# Fitting an antibody to a bacterial DUF3127 protein

The target is a bacterial DUF3127 domain-containing protein, possibly just one domain of it. Its site centers on two strands and the loop between them, where charged side chains sit beside a tryptophan. The binder is an antibody Fv.

Target sequence: MEINGKIVELLPVKSGQSANGEWRKQEYILETDGQYPKKICFMAWGDKIDQFNIKQGETVEVSVDLESREYNGRWYTDVKAWKVSRDGATSESSHSYDGQDYTDQQRPNIDSLDNDVIPF

Starting heavy and light chains: VH: EVKLVESGGGLVKPGGSLKLSCAASGFTFSDNAMSWIRQTPEKRLEWVATIWASGSIMYYPDSVKGRFTISKDNARNTLYLQMSSLRSGDTALYYCTRSDKVGGQIDVWGQGTTVTVSS VL: DVLMTQTPLSLPVSLGDQASISCRSSQSLLDDYGDNLLEWYLQKPGQSPKLLIYKASNRASGVPDRFSGSGSGTDFTLKISRVEAEDLGVYYCFQNLYIPRTFGSGTKLEIK

Co-folded model of the target and the binder:
């Protein structure tokens, strides 16, 4: 699934440690083209941050995987980038469209969440 | 005993360069992310740089980005901070620190080495 | 950058008193794993900072149980149930989630 638009904001990088090693995540705000623009928050994990090398102001097509998590009776959807295209150039992760993932070391454990702000 | 010992601090003029070292012992150095944290004369603590355990990923605040380079030599159990284009605002006590390999909390601090940037 | 606001900046106490220090962050410190990446450090006079609390509420090894951390999201508290002379110094909160990492300005715990 692709989303298309202009990158209007780069959110601060998050990073930390887990039992499966060091992790990092960056989120981006994409604004769609058209008469009624929409904003979409999508994310890149690990080396994809550097591989995609997204800059504020770029116009991009982003291939995404969707995955949802339940918390407290509500479902929250992650929009996870695996490919970025611009000007005939393509950035593509090793975690391409086959979807197979043997380690979940960069994913949160939702059953530990606490409550005045819901993370994604 | 886990131990971090910093060295290489000193007096330097604005625009000058200095390289700090941190000798590590008592743990498997290649397992841990490491950071430099400085304490200003006003006693504020400021994060300066982090390097991941492998040495492949480094982060800096905007205040030092492009002027400071963190590196680690896992074979020599040594962390470095190369500082250039030094300013008076860089005057501080520089601590070498270790992050826990699972939780990421800063669980070891060295004694620090003083950098003074003065005309 | 995540702003870390500590209150109070100075906390005069008598030995044996309870003490409470607040830290507020401008962003939630809850990570994708359900942990609040907030740490507390004590710097005694003439010493390096030492870790007291990590992930908001976990005591570091060797830290007495009179220290407790609580809070989540943006509001965090460090409590000392019975202040001893060895507890005097400056307490710093630290967020360990966002780049750049940021500290609070410190709270000096001192004798009245």
């Amino acid at each position: 699934m692709e989303i298309n638009g202009k990158i209007v904001e780069l959110l601060p990088v998050k990073s930390g440690q887990s039992a499966n090693g060091e992790w990092r995540k960056q989120e981006y705000i994409l604004e769609t083209d058209g008469q009624y623009p929409k904003k979409i928050c999508f994310m890149a994990w690990g080396d994809k941050i550097d591989q995609f090398n997204i800059k504020q102001g770029e116009t991009v097509e982003v291939s995404v995987d969707l995955e949802s998590r339940e918390y407290n009776g509500r479902w929250y959807t992650d929009v996870k980038a695996w490919k970025v295209s611009r000007d005939g150039a393509t950035s593509e992760s090793s975690h391409s469209y086959d979807g197979q993932d043997y380690t979940d070391q960069q994913r949160p454990n939702i059953d530990s969440l606490d409550n005045d702000v819901i993370p994604f | 005993e886990v131990k971090l010992v910093e060295s290489g601090g000193g007096l330097v003029k604005p625009g000058g360069s200095l390289k700090l070292s941190c000798a590590a012992s008592g743990f498997t150095f290649s397992d841990n992310a490491m950071s430099w944290i400085r304490q200003t004369p006003e006693k504020r603590l400021e994060w300066v740089a982090t390097i991941w355990a492998s040495g492949s990923i480094m982060y800096y605040p905007d205040s030092v980005k492009g002027r400071f380079t963190i590196s680690k030599d896992n074979a020599r159990n040594t962390l470095y901070l190369q500082m250039s284009s030094l300013r008076s605002g860089d005057t501080a006590l520089y601590y070498c620190t270790r992050s826990d390999k699972v939780g990421g909390q800063i669980d070891v601090w060295g004694q620090g080495t003083t950098v003074t940037v003065s005309s | 950058d995540v702003l870390m606001t500590q209150t109070p900046l100075s906390l005069p106490v008598s030995l044996g008193d309870q003490a409470s220090i607040s830290c507020r962050s401008s962003q939630s410190l809850l990570d994708d794993y359900g942990d609040n990446l907030l740490e507390w450090y004590l710097q005694k006079p003439g010493q390096s900072p030492k870790l007291l609390i990590y992930k908001a509420s976990n005591r570091a090894s060797g830290v007495p149980d009179r220290f407790s951390g609580s809070g989540s999201g943006t509001d965090f508290t460090l409590k000392i149930s019975r202040v001893e002379a060895e507890d005097l110094g400056v307490y710093y909160c630290f967020q360990n989630l966002y780049i750049p990492r940021t500290f609070g300005s410190g709270t000096k715990l001192e004798i009245k």

Binder residues carry H: or L: for the heavy or light chain, and target residues have no prefix. Numbering runs sequentially along each chain. At the start, the light chain covers P12 through S15 and reaches W23 and K25, while the heavy chain meets S18 and E22 through R24.

Every structure and binding effect here is computed rather than measured. Each design mutates the best one so far, called the reference, and is compared with it.

## The residues around W23

If we swap in H:W52->L/H:D100->S/L:Y33->D/L:Y98->F, does the binder hold on differently? H:W52 lies against E22, W23 and R24, H:D100 grazes Q17, L:Y33 meets W23 and P108, and L:Y98 covers P12 and K14.

Yes, its predicted hold weakens. Serine and phenylalanine preserve their predecessors' contacts, but leucine reaches only E22, aspartate finds no steady partner, and the binder shifts. Lost aromatic packing is a plausible cause.

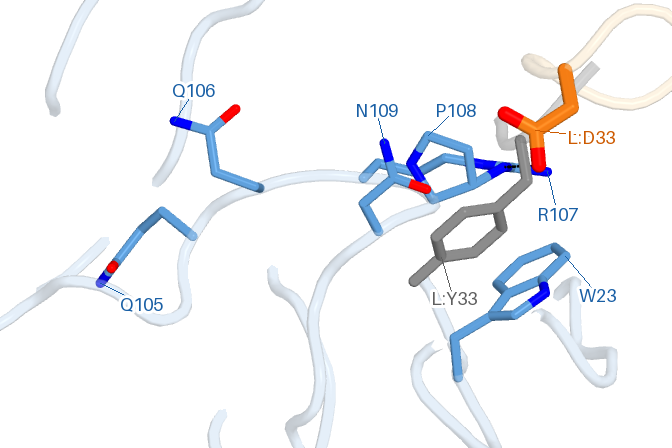
L:Y33->D near W23 and P108, with the old side chain gray, the new one orange and target residues blue. Only one of the repeated predictions is pictured each time, with dashes for its possible hydrogen bonds; the text goes by what most predictions agree on, which may be fewer bonds.

Would binding suffer with H:V102->Y/L:L97->I? H:V102 forms a backbone hydrogen bond with S18. L:L97 forms one with S15 and rests against K14 and W23.

Yes, predicted binding suffers. Tyrosine loses the S18 bond, isoleucine loses W23, and H:Y59's hydrogen bond to R24 disappears. Isoleucine branches closer to the backbone than leucine, which may keep it from reaching the tryptophan.

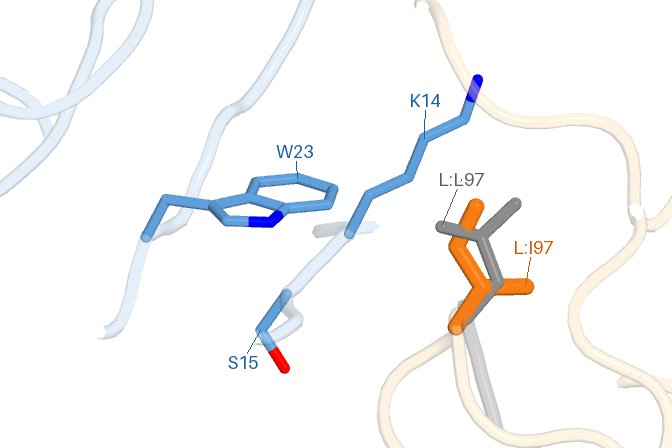
L:L97->I beside K14, S15 and W23.

Does H:A33->S/L:Y33->K weaken binding? H:A33 only brushes Q17 and E22, while L:Y33 leans on W23 and P108.

No, it strengthens predicted binding, and this design becomes the reference. In a shifted pose, serine hydrogen-bonds to Q17 and E22, and lysine makes no lasting contact. A small hydroxyl seems to suit those polar neighbors, though either mutation could be responsible. The tyrosine's packing appears dispensable.

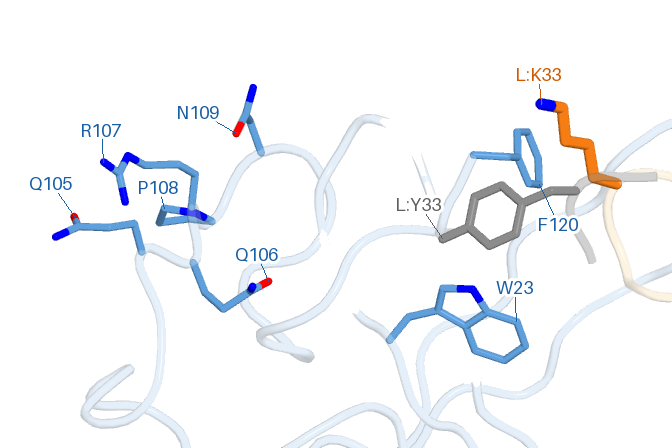
L:Y33->K with W23, P108 and F120.

## The light chain along P12 to S15

Is binding gained or reduced with L:L30->N/L:Y98->H? L:L30 sits at the fringe of Y71, and L:Y98 spans P12 and K14.

Sharply reduced, in the prediction. Histidine keeps only K14, asparagine has no stable partner, and the pose moves, with H:S33 losing its bond to Q17. The smaller, more polar ring may cover proline's nonpolar surface poorly.

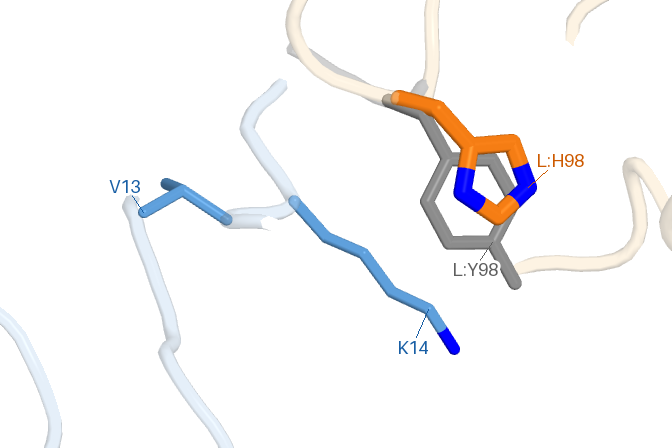
L:Y98->H near V13 and K14, with the old binder overlaid on the new pose.

Which way does affinity move with H:A53->H/H:G103->L/L:L97->D/L:R101->I? H:A53's backbone bonds to E22, and H:G103 skims Q17. L:L97 engages K14, S15 and W23, while L:R101 hydrogen-bonds to both the backbone and side chain of S15.

Predicted affinity falls steeply, and no reliable bound arrangement emerges. New contacts are therefore unknown, but isoleucine cannot supply arginine's side-chain hydrogen bonds, and aspartate puts charge where leucine offers nonpolar packing.

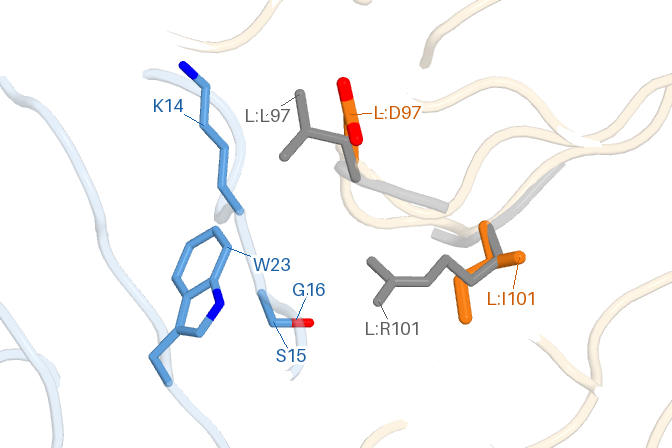
L:L97->D/L:R101->I overlaid on the reference pose near K14, S15 and W23.

Would H:A53->K/L:R101->Y be a gain or a loss? The alanine bonds to E22 through its backbone, and the arginine holds S15.

A large predicted loss, with no dependable pose. Tyrosine probably cannot reproduce arginine's spread of hydrogen-bond donors. However, both this design and the previous one also enlarge H:A53, so crowding there is another possibility.

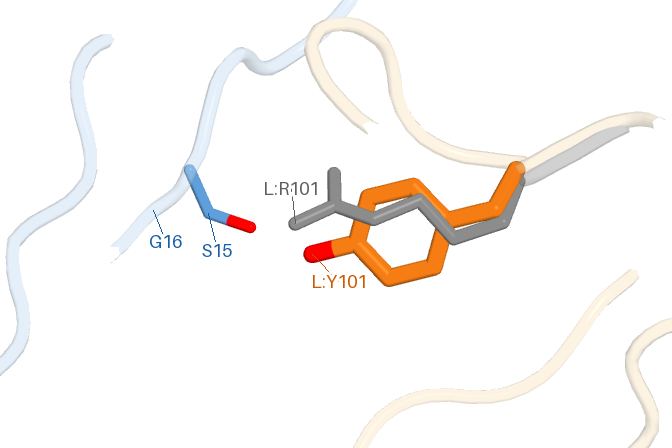
L:R101->Y placed on the reference pose beside S15 and G16.

Does the binder grip differently with H:S33->I/L:L97->T? The serine hydrogen-bonds to Q17 and E22, while the leucine contacts K14, S15 and W23.

Yes, its modelled grip is much weaker. The pose shifts, isoleucine replaces the hydrogen bonds with packing, and threonine keeps K14 and S15 but misses W23. That echoes L:L97->I, suggesting that leucine's reach matters.

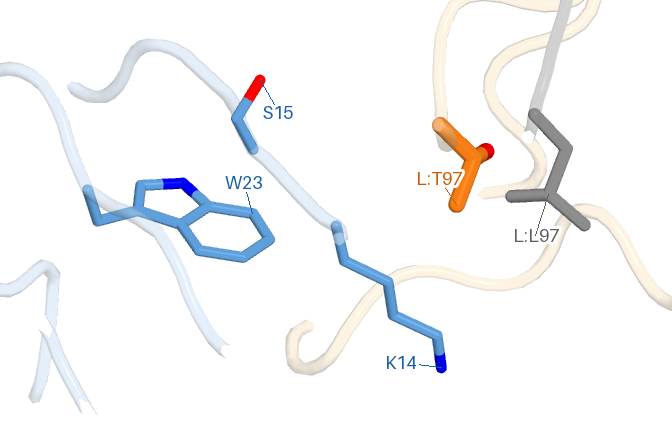
L:L97->T next to K14, S15 and W23.

## The CDR3 loops and their neighbors

Would H:K101->R/H:V102->F/L:N96->I/L:L97->D hurt binding? H:K101 brushes Q17 and S18, H:V102 bonds to S18's backbone, L:N96 grazes S15, and L:L97 meets K14, S15 and W23.

Yes, predicted binding suffers badly, and the binder cannot be placed with confidence. Aspartate again seems a poor partner for W23's ring, although the other mutations may contribute.

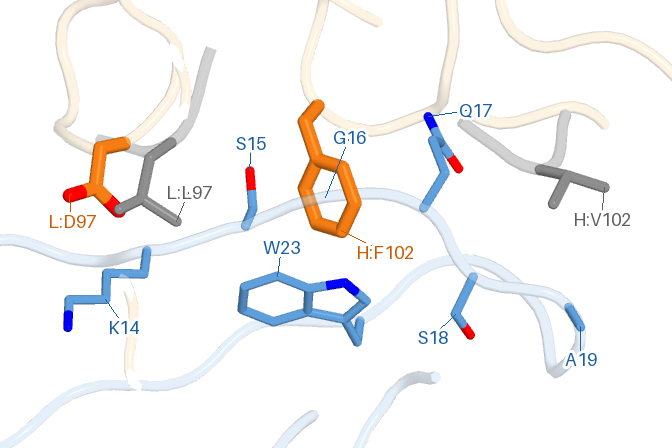
L:L97->D/H:V102->F on the reference pose, with K14 through A19 and W23.

Does H:I57->R/H:Y59->W/L:Y98->R/L:I99->S weaken binding? H:I57 just reaches R24, and H:Y59 hydrogen-bonds to it. L:Y98 covers P12 and K14, while L:I99 lies against V13 and pairs with its backbone.

Yes, greatly, according to the prediction, which offers no trustworthy pose. The added arginines might repel R24 and K14, while serine would give V13 little nonpolar surface to rest on.

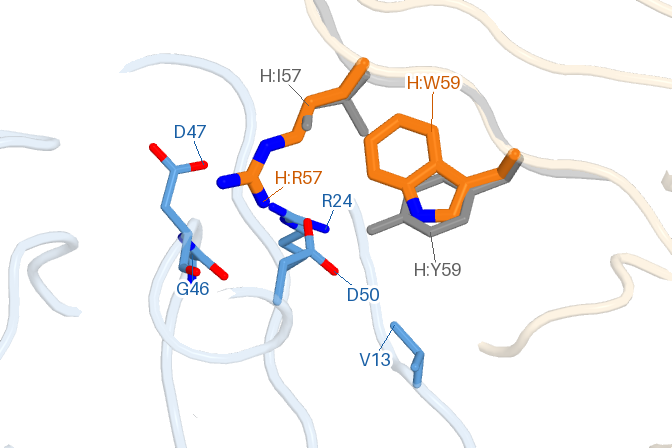
H:I57->R/H:Y59->W on the reference pose near V13, R24 and D47.

Is binding gained or reduced with H:S99->L/H:G104->Y/L:K33->R/L:R101->G? Both heavy-chain residues lightly touch Q17, L:K33 has no regular partner, and L:R101 bonds to S15.

Computed binding is greatly reduced, and the pose is uncertain. Glycine removes the side chain that holds S15, and the bulkier heavy-chain residues may crowd Q17.

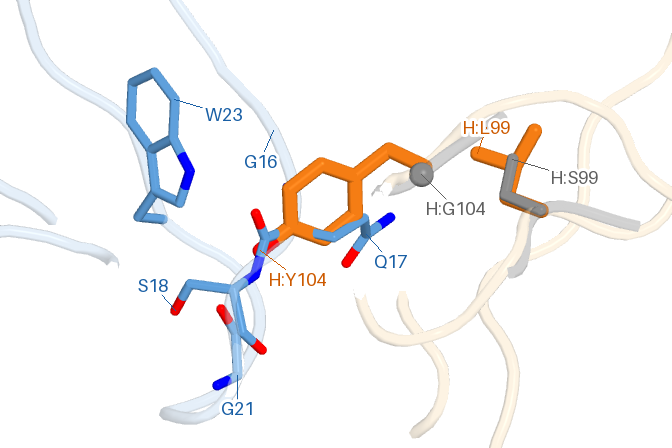
H:G104->Y/H:S99->L on the reference pose near Q17, S18 and W23.

## The heavy chain over E22 and R24

Where does affinity go with H:W52->F/H:I57->V/L:L30->V/L:N36->S? H:W52 spans E22 through R24, H:I57 grazes R24, L:L30 skims Y71, and L:N36 makes no consistent contact.

Predicted affinity goes up, and this design becomes the reference. Phenylalanine gives up W23 but keeps E22 and R24, and both H:V57 and H:Y59 now nestle against R24. Neither new light-chain residue steadily touches the target. Smaller side chains may let the heavy chain fit around arginine's long stem, though no mutation is tested alone.

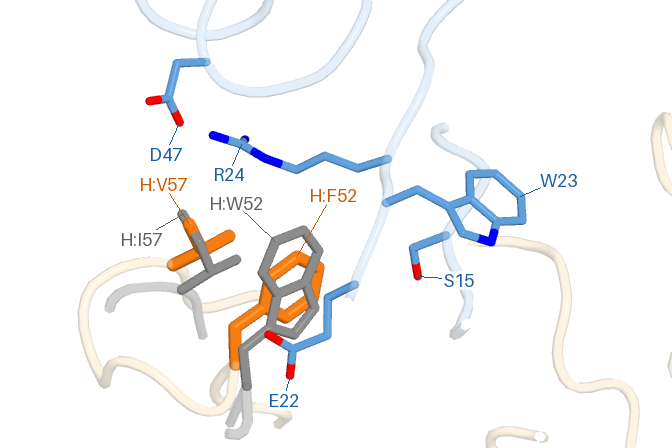
H:W52->F/H:I57->V with E22, W23 and R24.

Would H:F52->Y/H:V102->R be a gain or a loss? H:F52 rests on E22 and R24, and in this reference H:V102 only brushes Q17, S18 and A19.

A large predicted loss. Tyrosine keeps the packing and even adds a hydrogen bond to W23's backbone, while arginine grazes Q17 and S18. The contacts do not explain this result.

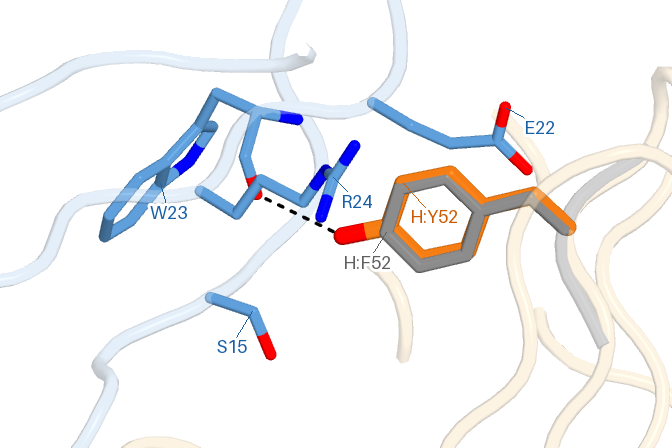
H:F52->Y near E22, W23 and R24, with the old binder overlaid on the new pose.

Does the hold change with H:S33->R/H:A53->I/H:V57->A/L:D31->N? H:S33 now only skims Q17 and E22, H:A53's backbone bonds to E22, H:V57 leans on R24, and L:D31 grazes F120.

Yes, the modelled hold is far weaker, despite added contacts. Arginine forms a salt bridge with E22 and bonds to G16's backbone, isoleucine adds packing against E22, and the light chain picks up V117 and I118. But alanine loses R24 and the pose shifts, so bulk near E22 may displace the binder from a better fit.

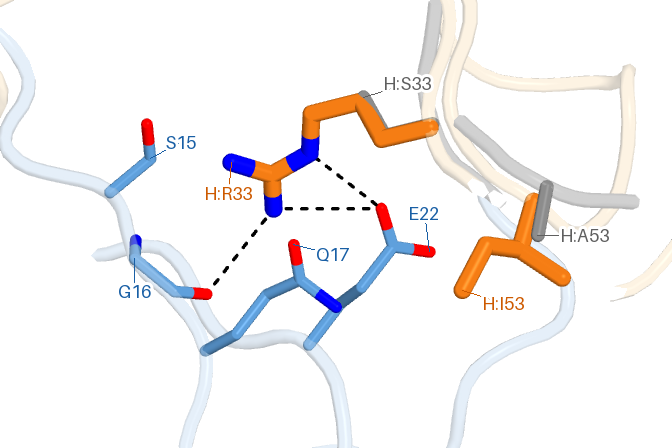
H:S33->R/H:A53->I near G16, Q17 and E22, with the old binder overlaid on the new pose.

## R24, K25 and the target's tail

Would binding suffer with H:Y59->Q/L:K33->H? H:Y59 lies against V13 and R24 and hydrogen-bonds to the latter. L:K33 now lightly touches P119 and F120.

Yes, binding is expected to suffer. Histidine settles against F120, but glutamine leaves V13 and R24 to bond with S15, while L:R101 loses its bond to that serine's side chain. Glutamine apparently cannot replace tyrosine's combination of ring and hydroxyl.

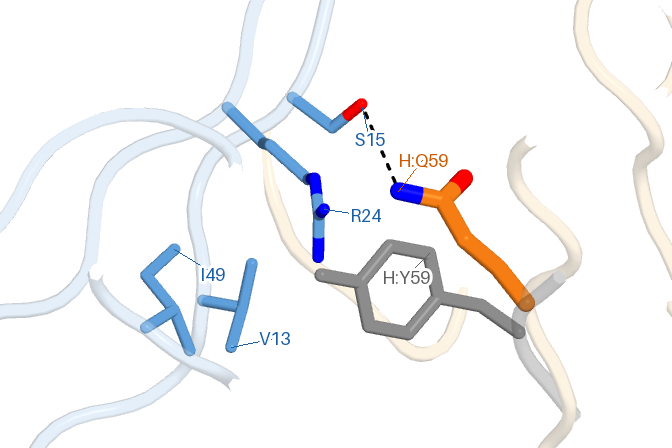
H:Y59->Q among V13, S15 and R24.

Does H:S33->G/H:Y59->T/H:G103->F/L:Y98->F weaken binding? H:S33 brushes Q17 and E22, H:Y59 holds V13 and R24, H:G103 skims Q17, and L:Y98 covers P12 and K14.

Yes, predicted binding weakens. L:F98 preserves the packing, and H:G33 and H:F103 make only glancing contact. Threonine has no steady partner, and W23 loses L:L97 while gaining H:F52. As in the previous design, removing H:Y59 is a likely cost.

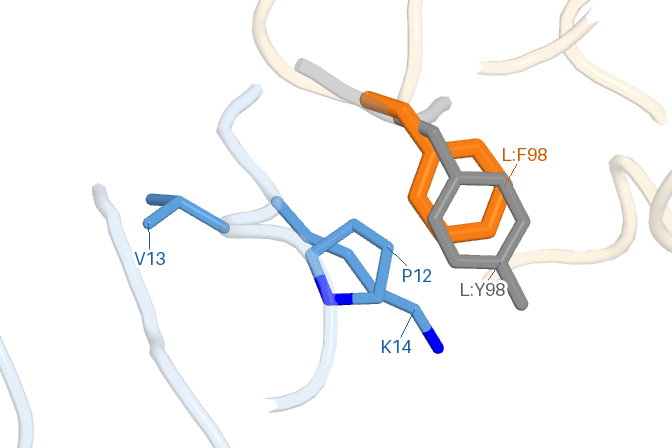
L:Y98->F beside P12, V13 and K14.

Is binding gained or reduced with H:F52->D/H:K101->Y/L:D32->Y/L:L97->T? H:F52 covers E22 and R24, and H:K101 grazes Q17 and S18. L:D32 forms a salt bridge with K25 and touches F120, while L:L97 engages K14, S15 and W23.

Heavily reduced, in the prediction, with no convincing pose. Tyrosine cannot preserve the salt bridge, the new aspartate may repel E22, and threonine probably falls short of W23 again.

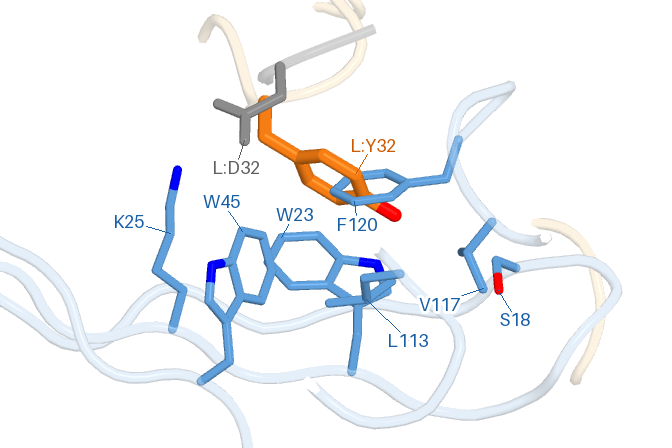
L:D32->Y on the reference pose near K25, W45 and F120.

## The whole interface

The best design overall carries H:A33->S/H:W52->F/H:I57->V/L:L30->V/L:Y33->K/L:N36->S. It is predicted to bind better than the start, and its interface is modelled with confidence.

Its sequence: VH: EVKLVESGGGLVKPGGSLKLSCAASGFTFSDNSMSWIRQTPEKRLEWVATIFASGSVMYYPDSVKGRFTISKDNARNTLYLQMSSLRSGDTALYYCTRSDKVGGQIDVWGQGTTVTVSS VL: DVLMTQTPLSLPVSLGDQASISCRSSQSLVDDKGDSLLEWYLQKPGQSPKLLIYKASNRASGVPDRFSGSGSGTDFTLKISRVEAEDLGVYYCFQNLYIPRTFGSGTKLEIK

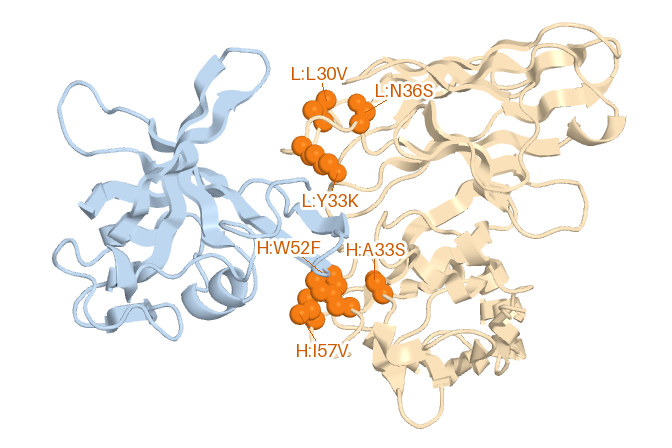
The final complex, with the target pale blue, the binder pale orange and side chains that differ from the start as orange spheres.

In the light chain, the predictions favor a CDR3 that pairs with the target's backbone, L:L97 with S15 and L:I99 with V13. They prefer leucine at L:97 to reach K14 and W23, a tyrosine-sized ring at L:98 over P12 and K14, a nonpolar side chain at L:99, and arginine at L:101 to hydrogen-bond with S15. An acidic residue at L:32 complements K25.

In the heavy chain, they favor surrounding R24 with phenylalanine at H:52, valine at H:57 and tyrosine at H:59. Beside E22, small residues fare best: serine at H:33 and alanine at H:53.

The predictions argue against adding bulk near Q17 and E22, replacing the packing residues with charged ones, and giving up the hydrogen bonds to S15. Because the mutations come in groups, each preference is an inference. Extra contacts alone are a poor guide, since a design can gain a hydrogen bond or salt bridge and still be predicted to bind far more weakly.